# Fitting an antibody to the large ribosomal subunit protein eL31

A surface that mixes greasy and charged side chains poses a double problem. A binder has to cover the nonpolar groups closely while giving the charged ones either a partner or continued access to water. This site on the large ribosomal subunit protein eL31, from the TACK group, is such a surface: a tryptophan and several aliphatic residues lie among glutamates, lysines and an arginine.

The target sequence is: MSEEKEKSKSEEEKAVKAEAKKEIVEERIYTVPLSRAWIMPVTKRAPRAIRILKAFIKRHMKADEGSIVISNEVNEEIWSRGIEKPPRKIRVKAAKDKDGIVTVYLAEGD

The starting antibody Fv is: VH: EVTLKESGPALVKPTQTLTLTCTFSGFSLSERYVSAGWIRQPPGKALEWLANIYRRGINFYNPSLKNRLTISKDTSKNQVVLTMTNMDPVDTATYYCARIYILAFDVWGQGTMVTVSS VL: DIQMTQSPSSLSASVGDRVTITCLASEDISNNLAWYQQKPGKAPKLLIYAARFLESGVPSRFSGSGSGTDYTLTISSLQPEDFATYYCQQYAYFPFTFGGGTKVEIK

Predicted complex (target, then binder):
Amino acid sequence: MSEEKEKSKSEEEKAVKAEAKKEIVEERIYTVPLSRAWIMPVTKRAPRAIRILKAFIKRHMKADEGSIVISNEVNEEIWSRGIEKPPRKIRVKAAKDKDGIVTVYLAEGD
Amino acid sequence: EVTLKESGPALVKPTQTLTLTCTFSGFSLSERYVSAGWIRQPPGKALEWLANIYRRGINFYNPSLKNRLTISKDTSKNQVVLTMTNMDPVDTATYYCARIYILAFDVWGQGTMVTVSS
Amino acid sequence: DIQMTQSPSSLSASVGDRVTITCLASEDISNNLAWYQQKPGKAPKLLIYAARFLESGVPSRFSGSGSGTDYTLTISSLQPEDFATYYCQQYAYFPFTFGGGTKVEIK
Repeated sequence: MSEEKEKSKSEEEKAVKAEAKKEIVEERIYTVPLSRAWIMPVTKRAPRAIRILKAFIKRHMKADEGSIVISNEVNEEIWSRGIEKPPRKIRVKAAKDKDGIVTVYLAEGD
Repeated sequence: EVTLKESGPALVKPTQTLTLTCTFSGFSLSERYVSAGWIRQPPGKALEWLANIYRRGINFYNPSLKNRLTISKDTSKNQVVLTMTNMDPVDTATYYCARIYILAFDVWGQGTMVTVSS
Repeated sequence: DIQMTQSPSSLSASVGDRVTITCLASEDISNNLAWYQQKPGKAPKLLIYAARFLESGVPSRFSGSGSGTDYTLTISSLQPEDFATYYCQQYAYFPFTFGGGTKVEIK
């Protein structure tokens, strides 16, 4: 348990602080319809589904579009049948932190 | 502390199959939101993505490698395995495994150099 | 496949300089972009995700900006430890693709 000097500890504290869980100020569960992605040409459907999801979160949580972060499990679900066959809907948990960043997770496993 | 370590042969002959293993320490492959991938870098050249495997077992591959790749995982050993068939000297590179936690490759292994030579 | 064009391919700079590296995607990637730092003989290290957010432990002198197809990594005051090669990477489309890299060298 021999920790290094205060200077080394300060640098580790920055790394640990950066890993600290952000304070969540708002958390909501949505079922987001994605069927409008299917209007797109087949090679653009999965990316379009991601855009529809972000637009939904922007509107419903009054978030800045650039501050919406799609988790890898949501990305995996949308791409699970390839670019041409996104799901018709997706159930998500959107968590906004104190800085206004909204991270979007799958709602399953609650 | 999360670490990843690549293991496998340093030298492979042309046409042979390469098998690389990535072992996670300090973190479980069965944890929620965790995925993994492989990236390679030929000496002095840019990074090239190879494959991802996600928690639910969905696999994605770089199509430029013509179905030469297979990625799998063994959660009981906390390992991800990449297999690449029909190796050629142009495949000489450092091979990295990396974790995806939430979005991007946030933790990388140190890499293992694989030379393909007769 | 999405082509990532990174510029410049190399640059020389002094400690304290402001450094700007650009990355151009061949299609709109909607901020699905990461920046990595790689020092010789070492693995890449994630700096920026989602075009503009700092990864945990990354100094605030690093910043990312841009949207659509045009993205920028900025180092506001270059430090000795920042001499490295920098890569952008898109994750909007499979396959994931990287830029060609920008080597930042000591002037």

HC and LC mark residues of the antibody's heavy and light chains, numbered sequentially along each chain rather than by an antibody convention. All structures and mutational effects described here come from computation, not from experiment. Each step modifies the current lead, meaning the best design so far, and is compared with it.

## Step 1: LC arginine 52 to asparagine

This mutation in CDR-L2 is predicted to be harmful. LC Arg52 forms a salt bridge with target Asp64, rests against Gly66 and hydrogen bonds to Ser67. The shorter, neutral asparagine cannot be placed reliably, which suggests that reach or charge matters here. Arginine stays.

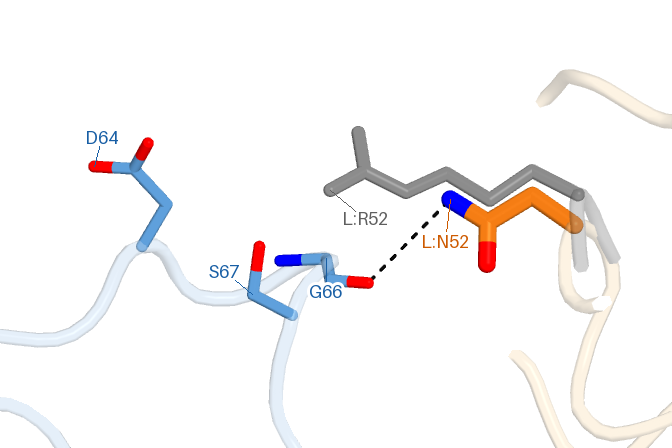
LC arginine 52 to asparagine, with the old side chain in gray, the new one in orange, and target Asp64, Gly66 and Ser67 in blue. Throughout, dashed lines are the polar contacts of just the one model drawn; only those that persist from model to model count as bonds in the text.

## Step 2: LC alanine 92 to methionine

Methionine at this CDR-L3 position comes out ahead in the prediction. Alanine only grazes target Trp79, whereas LC Met92 lies against target Pro47, Ile50 and Arg51 and makes a backbone hydrogen bond to Trp79. The pose shifts, bringing LC Tyr93 onto target Trp79 and taking HC Leu103 off target Ile70. The long, flexible side chain probably covers nonpolar surface that a methyl group cannot reach. This variant becomes the current lead.

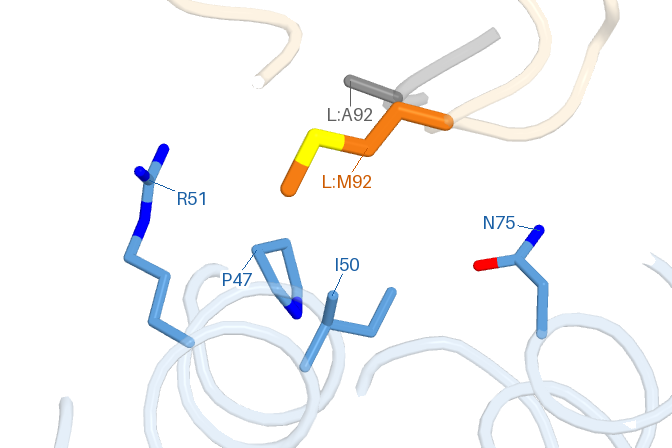
LC alanine 92 to methionine, with target Pro47, Ile50, Arg51 and Asn75.

## Step 3: LC tyrosine 93 to phenylalanine

Removing this CDR-L3 hydroxyl is predicted to be harmless, but brings no gain. Tyrosine contacts target Pro47 and Trp79, while phenylalanine keeps only Pro47. The ring appears to be sufficient, and the current lead retains tyrosine.

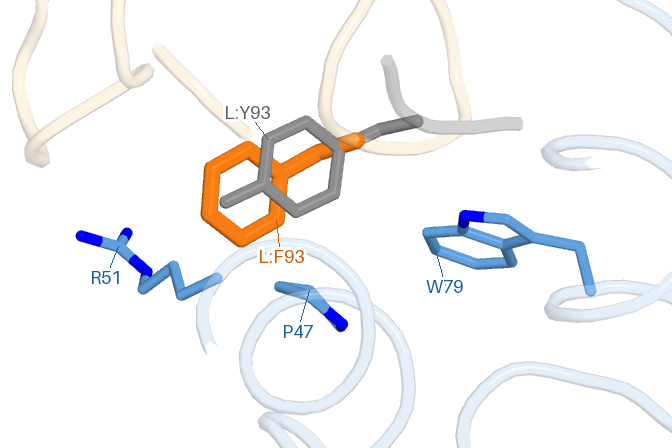
LC tyrosine 93 to phenylalanine, with target Pro47, Arg51 and Trp79.

## Step 4: HC aspartate 106 to tyrosine

This CDR-H3 mutation is expected to hurt and is set aside. Neither residue touches the target consistently, so the effect is probably indirect. In the shifted pose, HC Leu103 gains target Asn75, but HC Arg32 loses its hydrogen bond to the backbone of target Leu106, and HC Tyr33 leaves target Tyr105.

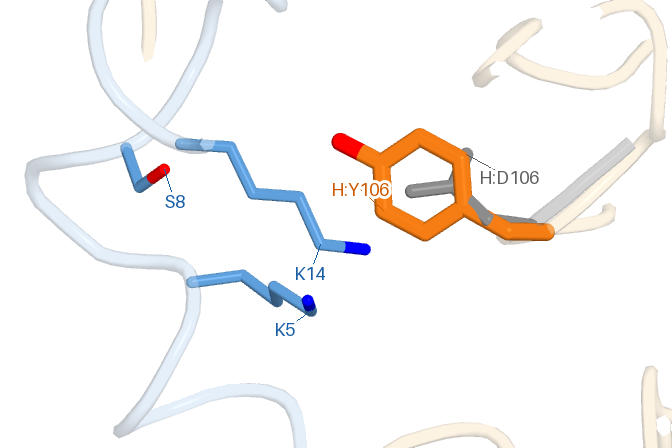
HC aspartate 106 to tyrosine, with the old binder laid onto the new pose and target Lys5, Ser8 and Lys14 drawn.

## Step 5: HC phenylalanine 60 to leucine

Leucine at this CDR-H2 position is predicted to destabilize the complex. Both side chains meet target Trp79, but the pose moves and HC Ile102 loses contact with target Ser71. A flat aromatic ring may fit the indole better than a branched side chain does. Phenylalanine is kept.

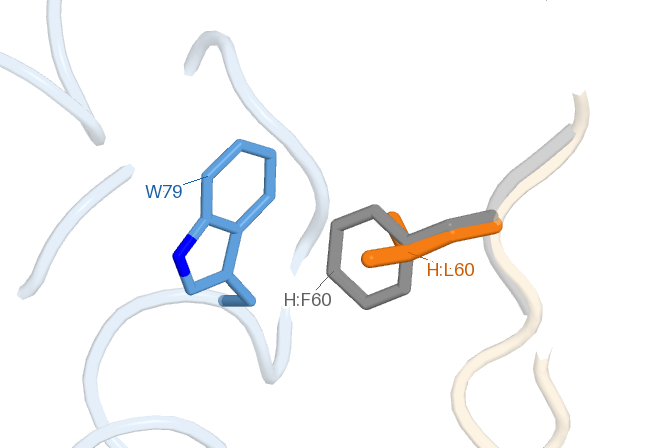
HC phenylalanine 60 to leucine beside target Trp79, with the old binder laid onto the new pose.

## Step 6: LC tyrosine 91 to arginine

The arginine variant comes out behind in the prediction and is dropped. In CDR-L3, tyrosine only brushes target Asn75, while arginine hydrogen bonds to target Asn72 in an altered pose. The new bond may not repay the cost of losing the ring and bringing a charge into the interface.

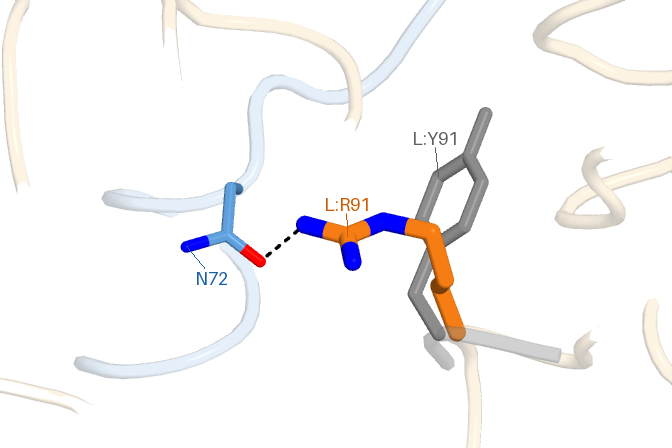
LC tyrosine 91 to arginine near target Asn72, with the old binder laid onto the new pose.

## Step 7: HC asparagine 52 to arginine and HC tyrosine 54 to arginine

Together these CDR-H2 mutations are predicted to be harmful, and neither is kept. HC Arg52 packs and forms a salt bridge with target Glu76, where asparagine has no lasting contact. HC Arg54 gives up the tyrosine's packing against target Glu76 and merely skims Glu76 and Ser80. Crowding of long, positive side chains may offset the new ion pair, although their separate effects are unknown.

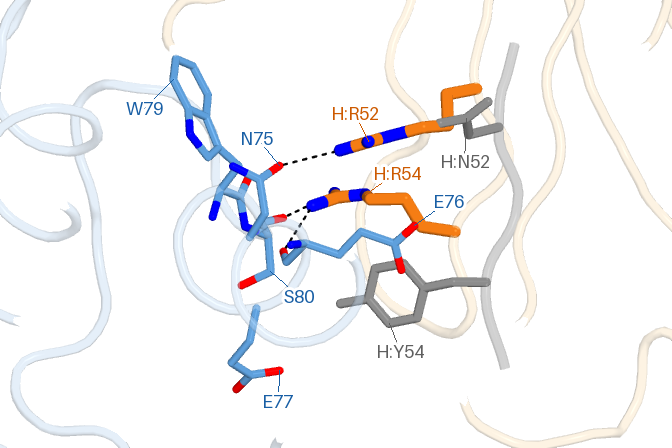
HC asparagine 52 and tyrosine 54 to arginine, with target Asn75, Glu76, Glu77, Trp79 and Ser80.

## Step 8: LC aspartate 28 to arginine and LC serine 56 to arginine

This pair is expected to hurt, so the current lead stands. In CDR-L1, LC Asp28 forms a salt bridge with target Arg51, which its replacement scarcely touches. LC position 56, in CDR-L2, has no steady target contact either way, and LC Asn31 gains a hydrogen bond to the backbone of target Gly66. The charge reversal is a plausible cause, but it is not tested alone.

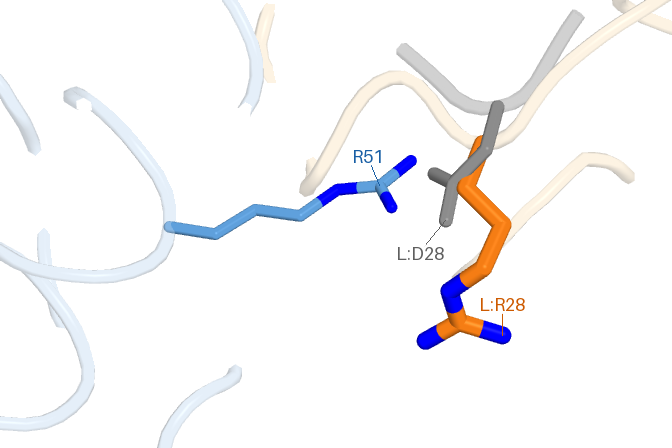
LC aspartate 28 to arginine, with target Arg51.

## Step 9: HC tyrosine 54 to glycine

Glycine in CDR-H2 is predicted to stabilize the complex greatly, and it enters the current lead. Tyrosine presses against target Glu76, which glycine hardly reaches. Elsewhere, LC Met92 gains a backbone hydrogen bond to target Asn75, and HC Arg32 no longer sits near the like charge of target Lys93. These contacts do not fully explain so large a gain. Glycine may relieve crowding or allow a more favorable loop conformation.

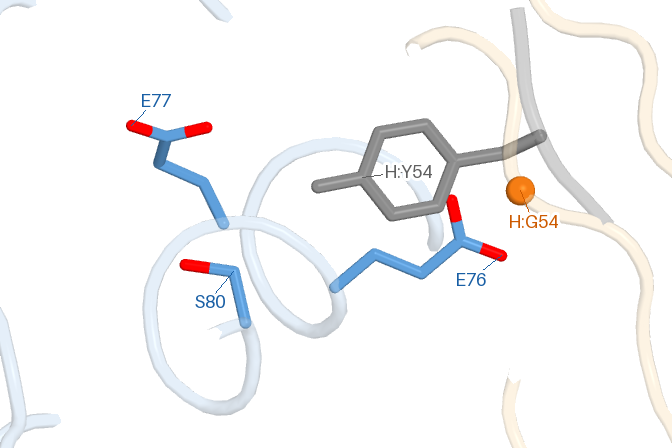
HC tyrosine 54 to glycine, with target Glu76, Glu77 and Ser80.

## Step 10: LC serine 30 to glutamate

This CDR-L1 mutation comes out level in the prediction and is not adopted. Glutamate keeps serine's backbone hydrogen bond to target Lys54 and adds salt bridges with Arg51 and Lys54. However, it also approaches target Glu65, while LC Asp28 loses its salt bridge and LC Met92 its packing with target Arg51. Gains and losses may cancel.

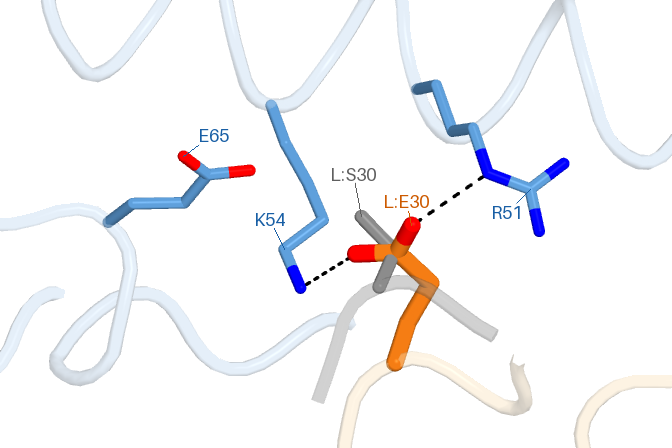
LC serine 30 to glutamate, with target Arg51, Lys54 and Glu65.

## Step 11: HC tyrosine 33 to arginine

Arginine at this CDR-H1 position is expected neither to help nor to hurt. It preserves packing with target Glu73 and Tyr105 and forms salt bridges with Glu73 and Asp110, while HC Arg55 pairs with target Glu77. Repulsion from target Lys93 and loss of the bond between LC Met92 and target Asn75 may balance these gains. Tyrosine remains.

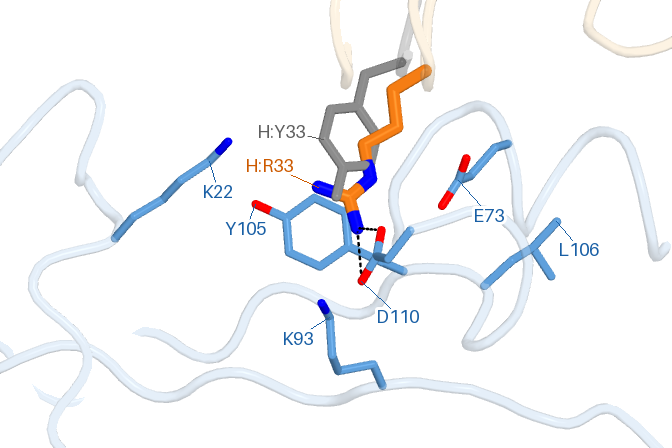
HC tyrosine 33 to arginine, with target residues including Glu73, Lys93, Tyr105 and Asp110.

## Step 12: HC isoleucine 100 to histidine and LC arginine 52 to asparagine

The double mutant falls far behind in the prediction and is discarded. In CDR-H3, histidine exchanges isoleucine's packing against target Asn72 for a backbone hydrogen bond. LC Asn52 loses the arginine's hydrogen bonds to target Gly66 and Ser67. The pose also shifts, rearranging contacts around target Glu73 and Tyr105. The LC mutation is unfavorable alone in step 1, but histidine's share cannot be isolated.

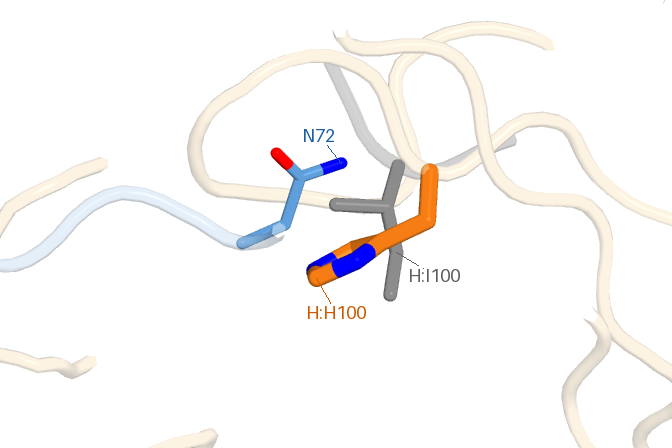
HC isoleucine 100 to histidine, with target Asn72.

## Step 13: HC tyrosine 33 to leucine and LC phenylalanine 94 to valine

Replacing both rings is predicted to be very harmful, so both are retained. HC Leu33 still meets target Glu73 and Tyr105, and LC Val94 in CDR-L3 still meets target Trp79. Yet HC Ile102 leaves target Tyr105, LC Asp28 loses its salt bridge, and LC Arg52 loses its bond to target Gly66. Smaller side chains may loosen the wider fit, though neither can be blamed individually.

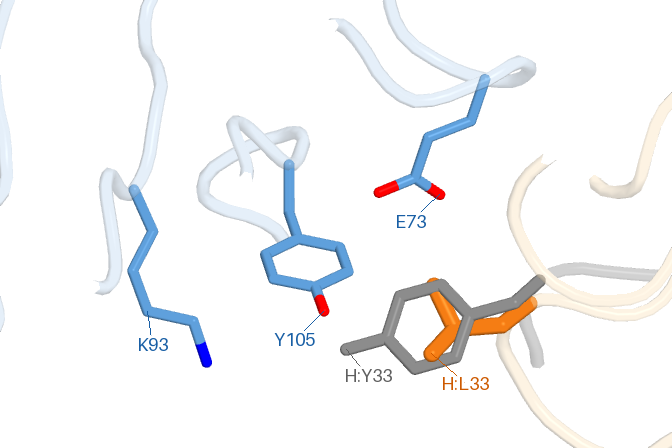
HC tyrosine 33 to leucine, with target Glu73, Lys93 and Tyr105.

## Step 14: LC leucine 54 to glutamine

This CDR-L2 mutation is predicted to be harmless. Neither side chain makes lasting contact with the target, which probably explains the lack of change. The current lead keeps leucine.

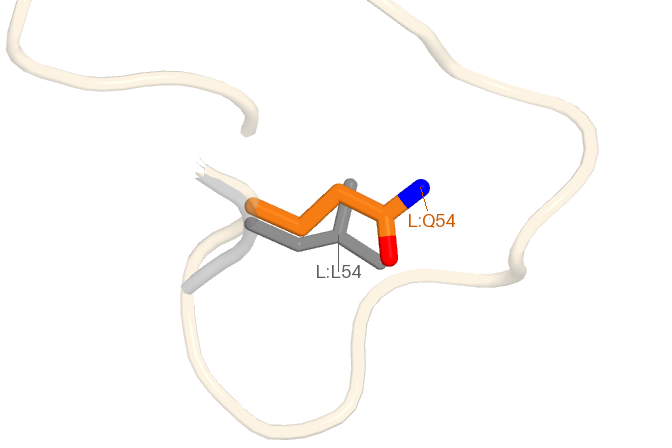
LC leucine 54 to glutamine, with no target residue near enough to draw.

## Step 15: LC serine 30 to aspartate

Aspartate leaves the predicted stability about the same, and serine stays. The new residue preserves serine's contacts with target Lys54 and adds salt bridges with Arg51 and Lys54, but lies near target Glu65. For both acids tried here, repulsion and the cost of shedding water may consume the benefit of ion pairing.

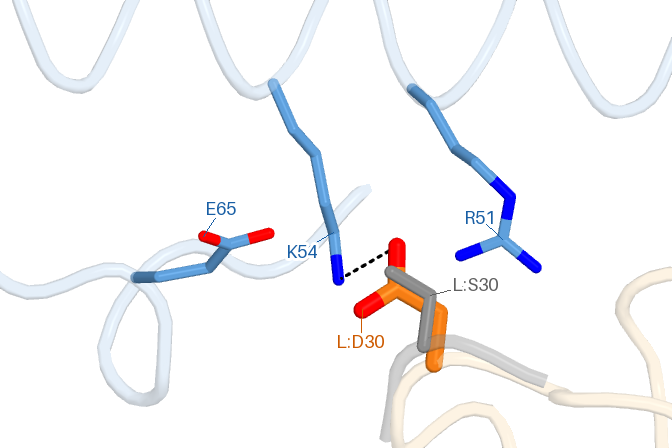
LC serine 30 to aspartate, with target Arg51, Lys54 and Glu65.

## Step 16: HC arginine 32 to histidine

In the prediction, this CDR-H1 variant ties with the current lead and does not replace it. Arginine pairs with target Glu73, bonds to the Leu106 backbone and touches Asp110, whereas histidine only grazes target Glu108. HC Tyr33 also loses target Glu73, while HC Ser35 gains a hydrogen bond to target Glu76. The arginine's contacts seem either modest in value or readily compensated.

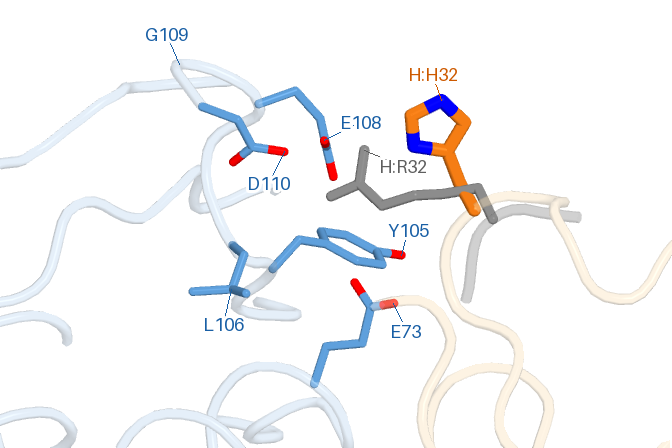
HC arginine 32 to histidine, with target residues including Glu73, Leu106, Glu108 and Asp110.

## Step 17: LC alanine 50 to tyrosine

Tyrosine at this CDR-L2 position is expected to make little difference. It keeps alanine's contact with target Val69, adds packing against Ile68, and hydrogen bonds to Lys54 and the Ile68 backbone. LC Met92 loses target Arg51, but the contacts do not clearly explain the absence of a gain. Alanine is kept.

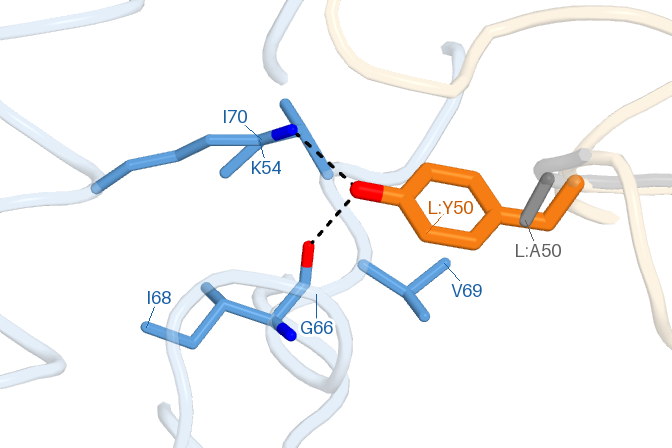
LC alanine 50 to tyrosine, with target Lys54, Gly66, Ile68, Val69 and Ile70.

## Step 18: HC leucine 103 to valine and LC asparagine 32 to phenylalanine

This pair is predicted to be helpful, and both mutations join the current lead. In CDR-H3, valine preserves leucine's contact with target Val69. In CDR-L1, asparagine hardly reaches target Ile70, whereas phenylalanine settles against Ile50, Ile70 and Asn75. LC Phe94 gains target Glu76, and HC Ser35 loses its hydrogen bond to target Asn72. Added nonpolar burial is a reasonable explanation, but the credit belongs to the pair.

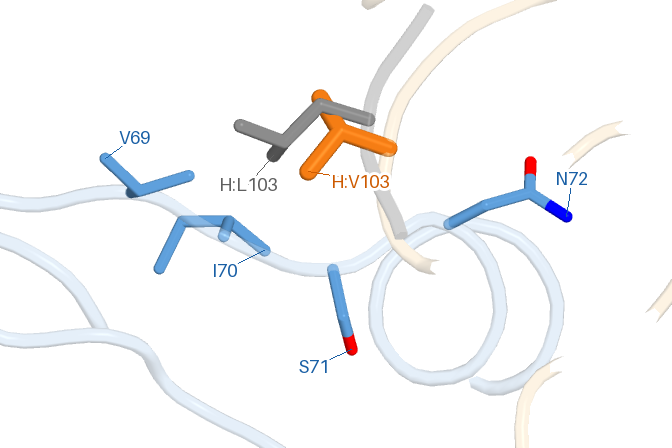
HC leucine 103 to valine, with target Val69, Ile70, Ser71 and Asn72.

## The resulting design

The best design of the series carries LC Phe32, LC Met92, HC Gly54 and HC Val103. It comes out far ahead of the start in the prediction, and its interface is modelled with confidence.

Its sequence is: VH: EVTLKESGPALVKPTQTLTLTCTFSGFSLSERYVSAGWIRQPPGKALEWLANIGRRGINFYNPSLKNRLTISKDTSKNQVVLTMTNMDPVDTATYYCARIYIVAFDVWGQGTMVTVSS VL: DIQMTQSPSSLSASVGDRVTITCLASEDISNFLAWYQQKPGKAPKLLIYAARFLESGVPSRFSGSGSGTDYTLTISSLQPEDFATYYCQQYMYFPFTFGGGTKVEIK

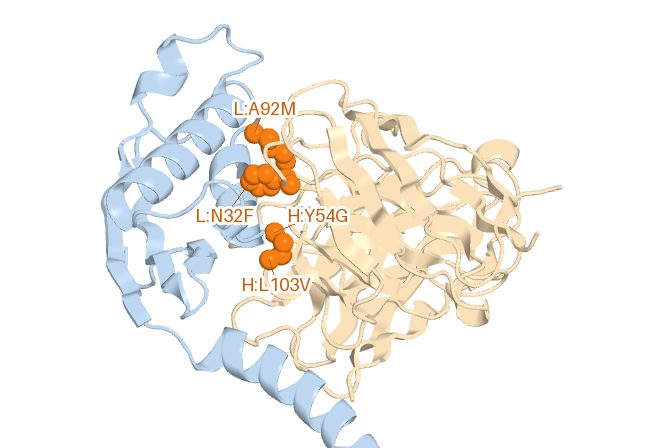
The whole final complex, with the target in pale blue, the binder in pale orange and side chains that differ from the start as orange spheres.

## What this target wants from a binder

The predictions favor nonpolar coverage of target Pro47, Ile50, Ile70 and Trp79. This comes from a long, flexible side chain at LC 92 and aromatic rings at HC 60 and LC 32, 93 and 94, although the evidence at LC 32 and 94 rests on paired mutations. Aliphatic residues at HC 100, 102 and 103 meet target Asn72, Tyr105 and Val69. At HC 54, beside target Glu76, glycine is strongly preferred to tyrosine.

Among polar contacts, the predictions favor keeping arginine at LC 52, near target Gly66 and Ser67, and probably aspartate at LC 28, opposite target Arg51. Extra salt bridges from LC 30 or HC 33 bring no predicted advantage. The changes to avoid are arginine at LC 91, arginines together at HC 52 and 54, tyrosine at HC 106, and smaller aliphatic replacements for the rings around target Trp79.